The target is a PilZ domain protein from Syntrophotalea carbinolica, possibly shown as just one of its domains.

Target sequence: MTTETLSRTSMRRRYLSCPLLVVHQSRPSDSCVFFGYARNISRGGLYISTVNPREPGSRFDLEIPIPPLGRYVTCLCEVIWKRDFSHNSPYDPGMGMRFIDLDEETAQAIDAWVLENEV

Starting nanobody, numbered sequentially like the target: QVQLQESGGGLVQPGGSLRLSCAASGRIFSQDAMSWFRQAPGKEREFVATALAMFDRTFYADSVQGRFTVSRDNAKNTVYLQMNSLKPEDTAVYYCAILKPGPSGGPAEYWGQGTQVTVSS

Predicted complex (target, then binder):
């Protein structure tokens, strides 16, 4: 497997016309907080639209809905970059996150989901 | 625009039960969250429970886990909060909220006016 081939496969994303609500429930759970809407997803991470993006390097245990599995999965995620709200920006605020401890079953399900060409 | 109307609040003795309802106008989609929050006097508003349509997923605050049950009737655009084994510390104004994807891609929040729940002997 070439570096270029592996890179292309691992970086493929599914763009979500129906955004997926990602949840973070802080401990103590006195604020189960809607975290943001995922707009795309890959086996390596997701992009979340939010008006309150978190600082790069921040880590959260997120509850992420995975449609091909029919359930939410919990995964430790890290913010890699953010885009703050700006009155002068045409771009929506949000953040790119990587998965730290995504289980392999879920990663494979996302890969298969990303590669589906039947719709 | 979504409008929310809570009902079912009232006075109840400790150990009693109460069922709250929240009817939403407008269409509710599988990516929307329908939630309950509460605010006691002198405190900040706090999360209680969330019902998601996707996979019938629910989330609860630790303080209500095992005592409260959130459910939704998608045909009626209504969310319910069944509150059992009520305690004085559950006394608060209970708010219904809906979270939707906003026009710019960020979330949009819609809130009801609240219904008072008082647990007292």
């Amino acid at each position: 497997m070439t570096t270029e081939t592996l890179s292309r496969t691992s970086m493929r994303r599914r763009y979500l016309s129906c955004p997926l609500l990602v949840v973070h429930q802080s401990r103590p759970s006195d604020s189960c907080v809607f975290f943001g809407y995922a707009r795309n997803i890959s086996r390596g991470g997701l992009y979340i639209s939010t008006v309150n993006p978190r600082e790069p390097g921040s880590r959260f245990d997120l509850e992420i809905p995975i449609p091909p599995l029919g359930r939410y999965v919990t995964c430790l995620c890290e913010v890699i970059w953010k885009r703050d709200f700006s009155h002068n920006s045409p771009y929506d605020p949000g953040m790119g996150m990587r998965f730290i401890d995504l289980d392999e079953e879920t990663a494979q399900a996302i890969d298969a989901w990303v590669l589906e060409n039947e719709v | 625009q979504v409008q929310l109307q809570e009902s079912g609040g009232g006075l109840v003795q400790p150990g009693g039960s109460l069922r709250l309802s929240c009817a939403a106008s407008g269409r509710i989609f599988s990516q929307d969250a329908m939630s309950w929050f509460r605010q006691a006097p002198g405190k900040e508003r706090e999360f209680v429970a969330t019902a998601l349509a996707m996979f019938d997923r629910t989330f609860y605050a630790d303080s209500v886990q095992g005592r409260f049950t959130v459910s939704r009737d998608n045909a009626k655009n209504t969310v319910y909060l069944q509150m059992n084994s009520l305690k004085p510390e559950d006394t608060a104004v209970y708010y219904c909220a809906i979270l939707k994807p906003g026009p710019s891609g960020g979330p949009a929040e819609y809130w009801g006016q609240g219904t008072q729940v008082t647990v007292s002997s």

All structures and binding outcomes here are computed predictions, and none comes from an experiment.

What does Q31→N do in the binder's CDR1? Q31 rests against target C18 and hydrogen-bonds through backbone to target Y37.

Prediction: The substitution is neutral, and the starting nanobody remains the working design. N31 keeps both contacts, packs on Y37 and bonds to the backbone of target P19, while binder L99 reaches target L21. Extra contacts need not mean a predicted gain.

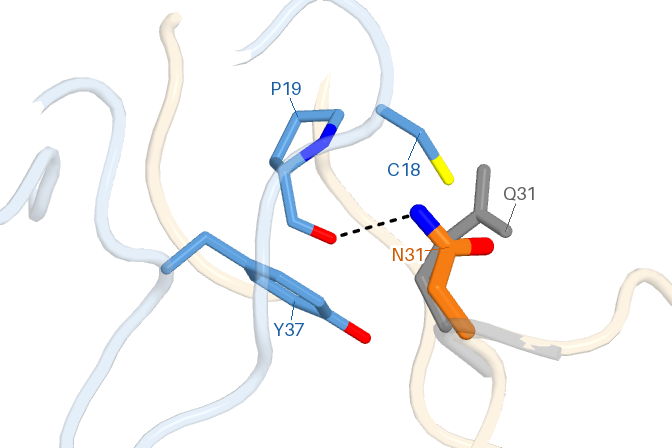
Q31→N near target C18, P19 and Y37, with the old side chain gray, the new one orange and target residues blue. Dashes in these pictures mark polar contacts in a single prediction; a bond that most other predictions lack is treated as absent in the text.

How does D32→E fare next door? Binder D32 only grazes target Y37.

Prediction: It is expected to reduce affinity and is dropped. E32 still just brushes Y37, while binder Q31 loses its bond to that residue and binder M54 leaves target P65. The longer acid may unsettle the loop without finding a partner.

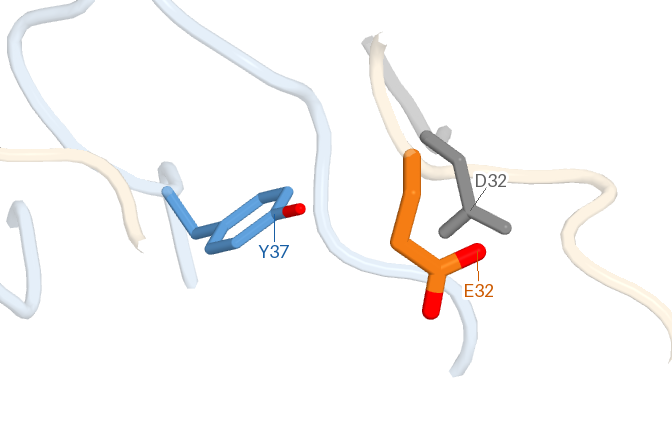
D32→E beside target Y37.

Does S30→E matter in the same loop? Binder S30 has no lasting contact with the target.

Prediction: Affinity is expected to stay about level, so S30 remains. The glutamate finds no steady partner either, and its charge probably faces solvent.

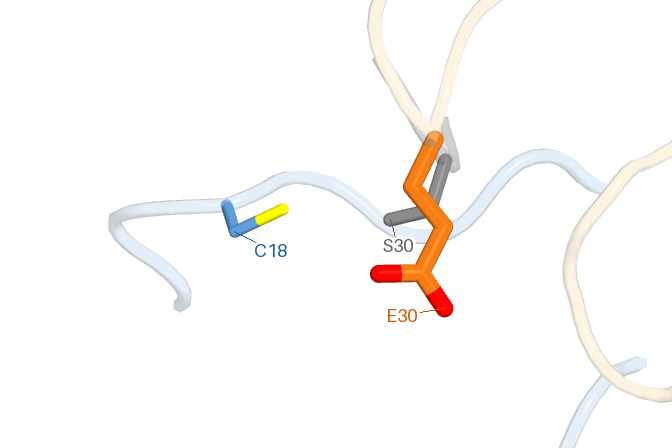
S30→E with target C18.

What follows from F55→L in CDR2? The binder's phenylalanine lies against target P65, I66, G70, R71 and Y72.

Prediction: The variant is about even by the score and is not adopted, but its pose shifts. L55 sits on target V23, binder A33 meets target F35, and binder F37 meets target V51 and F85. Binder L52 and M54 leave target Y72 and P65, and the salt bridge from binder R57 to target E63 breaks. The new hydrophobic packing may offset these losses.

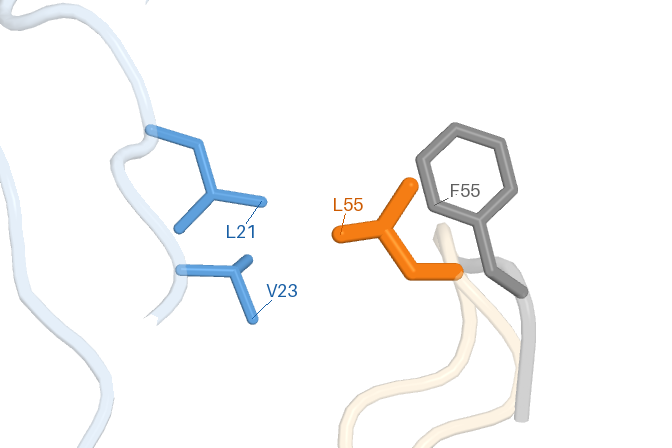
F55→L near target L21 and V23, with the old binder laid onto the new pose.

What about L99→M in CDR3? Binder L99 packs on target F34 and makes a backbone hydrogen bond to target Y37.

Prediction: The effect is neutral, and leucine stays. M99 keeps the bond and trades F34 for target F35, apparently exchanging one nonpolar contact for another of similar worth.

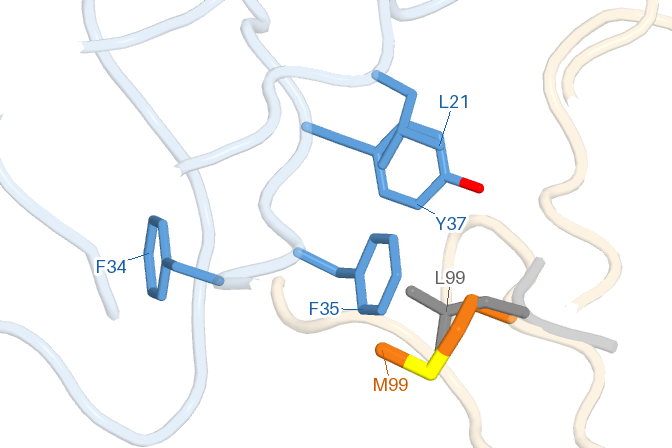
L99→M among target L21, F34, F35 and Y37.

How does the interface respond to L52→V in CDR2? Binder L52 leans on target Y72.

Prediction: This is a predicted gain, and the variant becomes the working design. V52 only skims target L21 and Y72, but binder F59 now packs on Y72, although binder M54 leaves target P65. The smaller, still hydrophobic side chain may let its neighbors settle better.

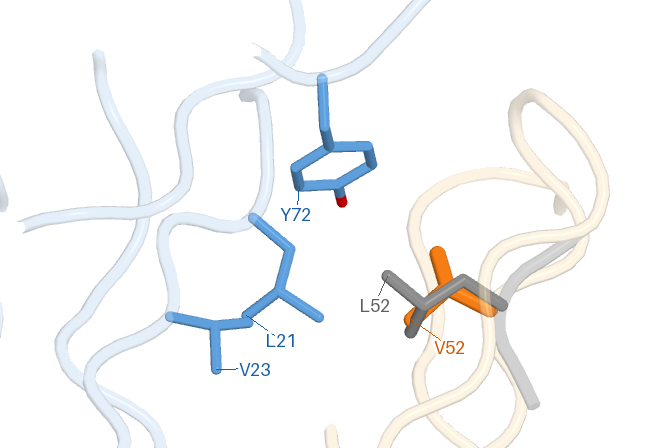
L52→V near target L21, V23 and Y72.

What happens with F55→E? In the working design, binder F55 covers target P65, I66, P67, G70, R71 and Y72.

Prediction: The result is a large predicted loss, and F55 stays. No reliable pose emerges, so there are no new contacts to read. A carboxylate is probably a poor replacement for a ring lying on prolines and a tyrosine, even with target R71 nearby.

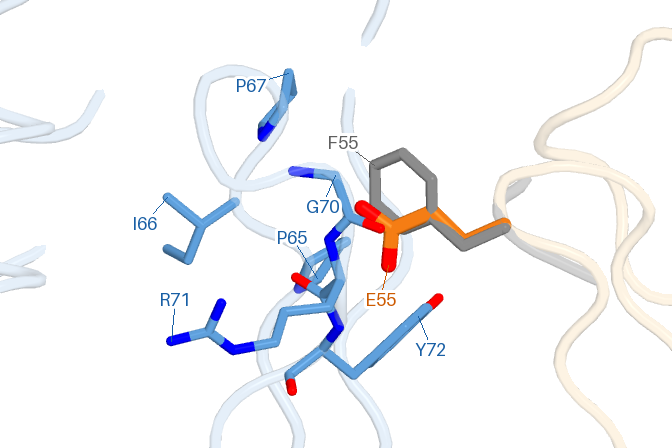
F55→E with target P65, I66, P67, G70, R71 and Y72, the variant laid onto the earlier design's pose.

And F59→L, further along CDR2? Binder F59 touches target V23, Q25, E63 and Y72.

Prediction: Little change in affinity is expected, and F59 is retained. L59 holds only V23, while binder M54 regains target P65 and binder P107 leaves target T50. A nonpolar contact with V23 may be most of what this position needs.

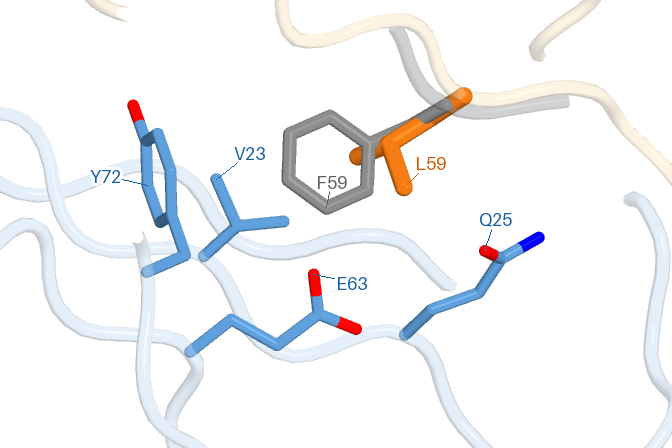
F59→L near target V23, Q25, E63 and Y72.

Where does F55→R lead? It puts a long, positive side chain in place of the binder ring that spans target P65 to P67 and G70 to Y72.

Prediction: The variant is far inferior by the score and is discarded. In a different pose, R55 forms a salt bridge with target E63 and packs on Y72. The charge pair evidently does not repay the loss of broad hydrophobic cover.

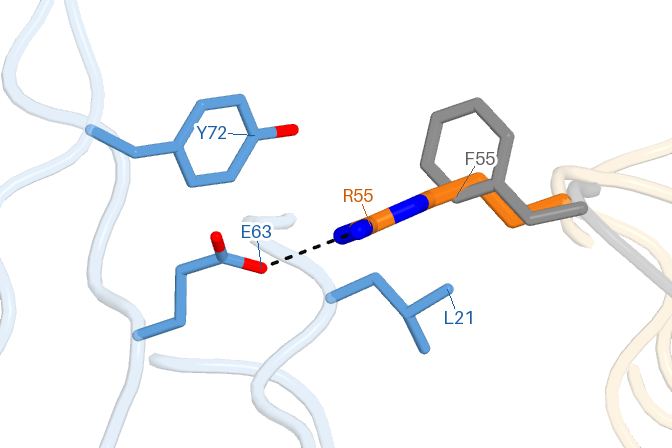
R55 replacing F55 near target L21, E63 and Y72, with the old binder laid onto the new pose.

What does G106→L bring to CDR3? Binder G106 makes only glancing contact with target S49.

Prediction: It is predicted to be deleterious, so glycine remains. L106 reaches target V51, but binder P107 loses target T50. The loop may depend on glycine's flexibility or small size.

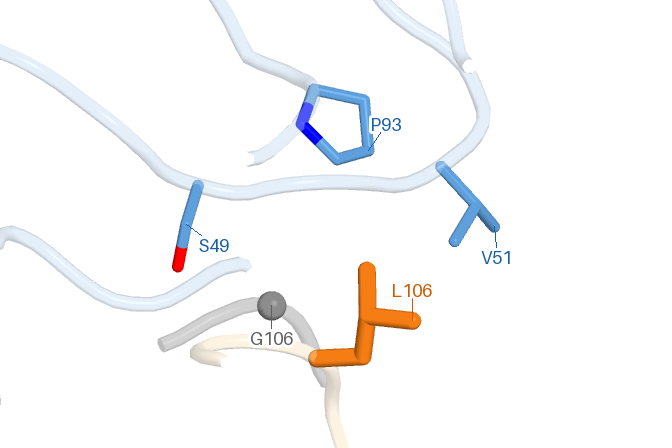
G106→L near target S49, V51 and P93.

How does L99→Y compare? In the working design, binder L99's only steady contact is its backbone bond to target Y37.

Prediction: The substitution is expected to enhance affinity and joins V52 in the working design. Y99 keeps the bond and packs on target F35, as does binder A33, while binder M54 returns to target P65. Methionine also reached F35, without benefit, so the aromatic ring may be what counts, though that comparison predates V52.

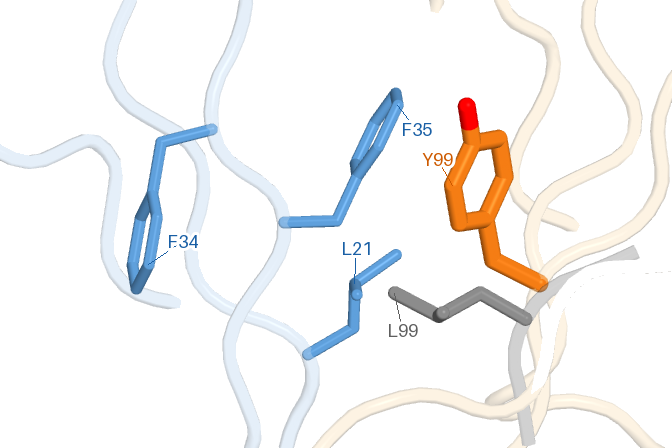
L99→Y near target L21, F34 and F35.

What comes of P107→F in the same loop? Binder P107 lightly touches target F35 and Y37.

Prediction: A predicted loss follows, and proline is kept. F107 packs on target L21, F34 and Y37, but binder A33 and M54 lose target F35 and P65. The bulky ring may displace existing packing, or the loop may miss proline's rigidity.

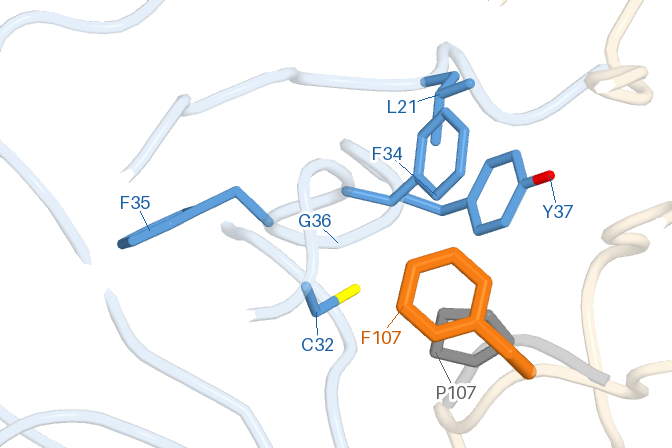
P107→F among target L21, C32, F34, F35, G36 and Y37.

What is the effect of F55→T? Binder F55 still lies across the target's P65 to Y72 patch, and threonine is a short, branched alcohol.

Prediction: Affinity is expected to fall sharply, and the variant is set aside. The binder cannot be placed with confidence. Threonine is probably too short and polar to cover this surface.

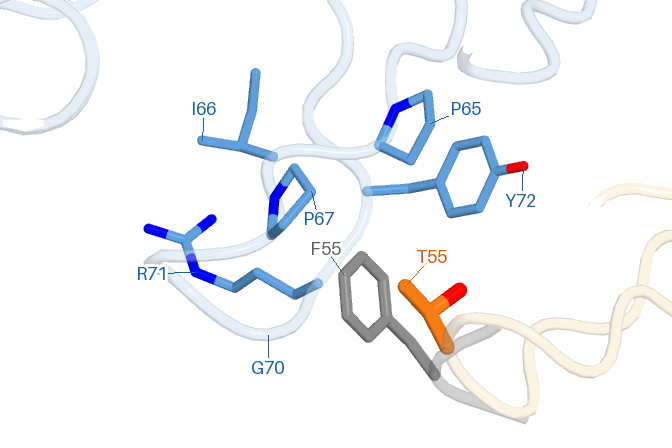
F55→T with target P65, I66, P67, G70, R71 and Y72.

What of F55→A, which leaves only a methyl where the binder's ring meets that patch?

Prediction: It too is strongly deleterious by the score, with no dependable pose, and F55 stays. Alanine adds no charge or polarity, which suggests that losing hydrophobic bulk is damaging in itself.

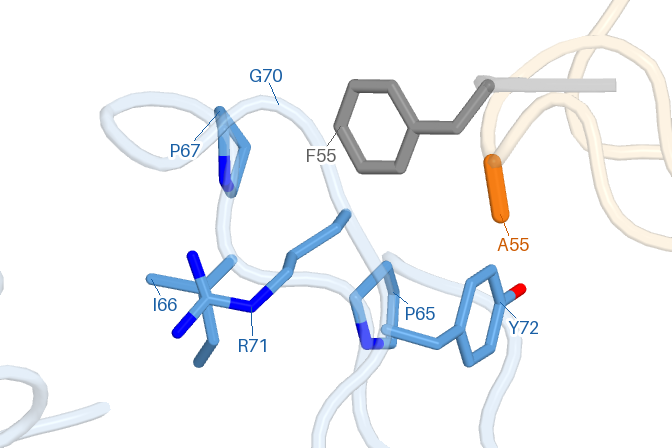
F55→A with target P65, I66, P67, G70, R71 and Y72, the variant laid onto the earlier design's pose.

How does Q31→L play out in CDR1? Binder Q31 now both packs on target Y37 and bonds to it through backbone.

Prediction: The change is neutral and is not carried forward. L31 has no steady target contact, binder A33 leaves target F35, and binder Y99 loses its bond to Y37. In possible compensation, binder D32 bonds to and packs on Y37, and binder V52 meets target Y72.

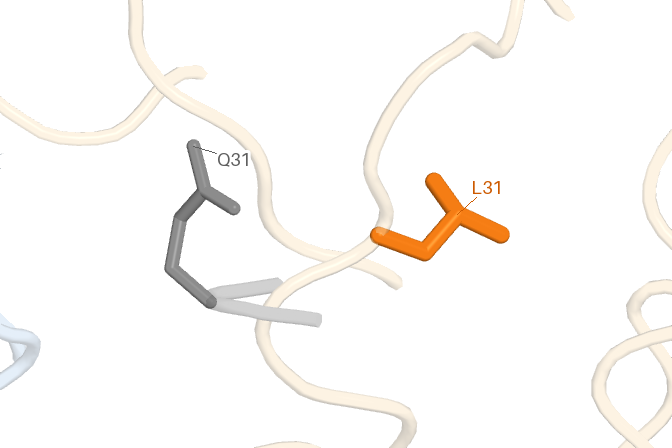
Q31→L with the old binder laid onto the new pose and no target residue close enough to draw.

What does V52→D do in CDR2? Binder V52 now rests on target L21.

Prediction: A large loss of affinity is predicted, so valine stays. The pose becomes uncertain. Aspartate is close to valine in size, so the likely cost is burying a charge against a hydrophobic surface.

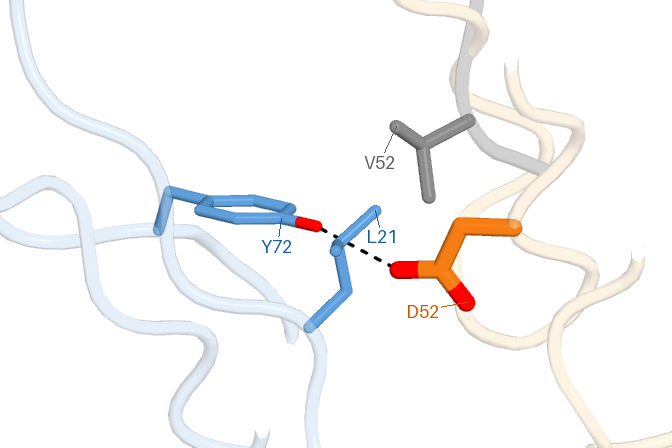
V52→D near target L21 and Y72.

How is F55→N received? An uncharged amide replaces the binder ring that contacts target P65, I66, P67, G70, R71 and Y72.

Prediction: The variant is far inferior by the score, yields no trustworthy pose and is dropped. Of the replacements at this position only leucine held level, in the starting design and with a shifted pose, which points to a need for a large hydrophobic side chain.

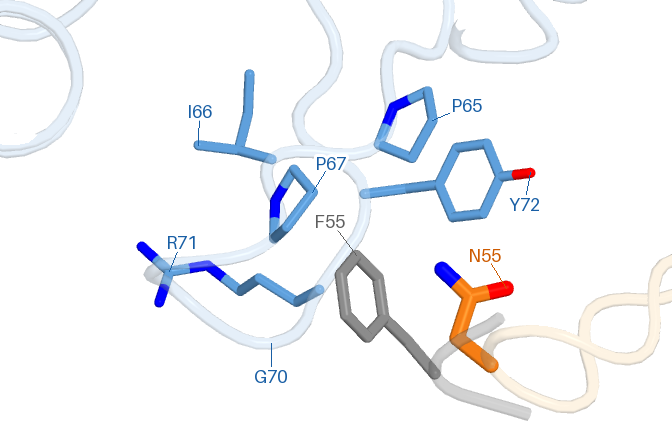
F55→N with target P65, I66, P67, G70, R71 and Y72.

The best design overall carries L52→V/L99→Y. It is far superior to the start by the score, and its modelled interface is moderately confident.

Final sequence: QVQLQESGGGLVQPGGSLRLSCAASGRIFSQDAMSWFRQAPGKEREFVATAVAMFDRTFYADSVQGRFTVSRDNAKNTVYLQMNSLKPEDTAVYYCAIYKPGPSGGPAEYWGQGTQVTVSS

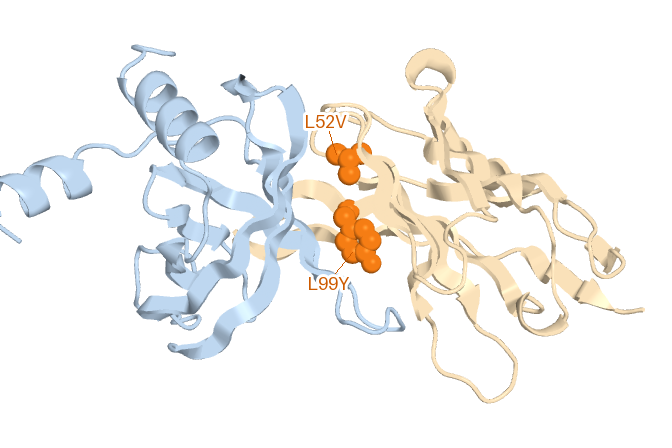
The whole final complex, with the target pale blue, the binder pale orange and the side chains that differ from the start as orange spheres.

The predictions favor a large hydrophobic side chain at binder position 55, with phenylalanine covering the target's P65 to Y72 patch. They also favor a compact nonpolar residue at binder 52 against target L21, and tyrosine at binder 99, packing on target F35 and bonding through backbone to Y37. Binder 59 accepts phenylalanine or leucine on target V23, and binder 30 and 31 tolerate the changes tried.

The model also places binder M54 on target L20 and P65, pairs binder R57 with target E63, and makes backbone bonds from binder F47, Y60 and G105 to target D30, Q25 and S49, though no variant tests those binder residues. The predictions disfavor small, polar or charged residues at binder 55, an acid at 52, a longer acid at 32, and bulky replacements for the binder's G106 and P107.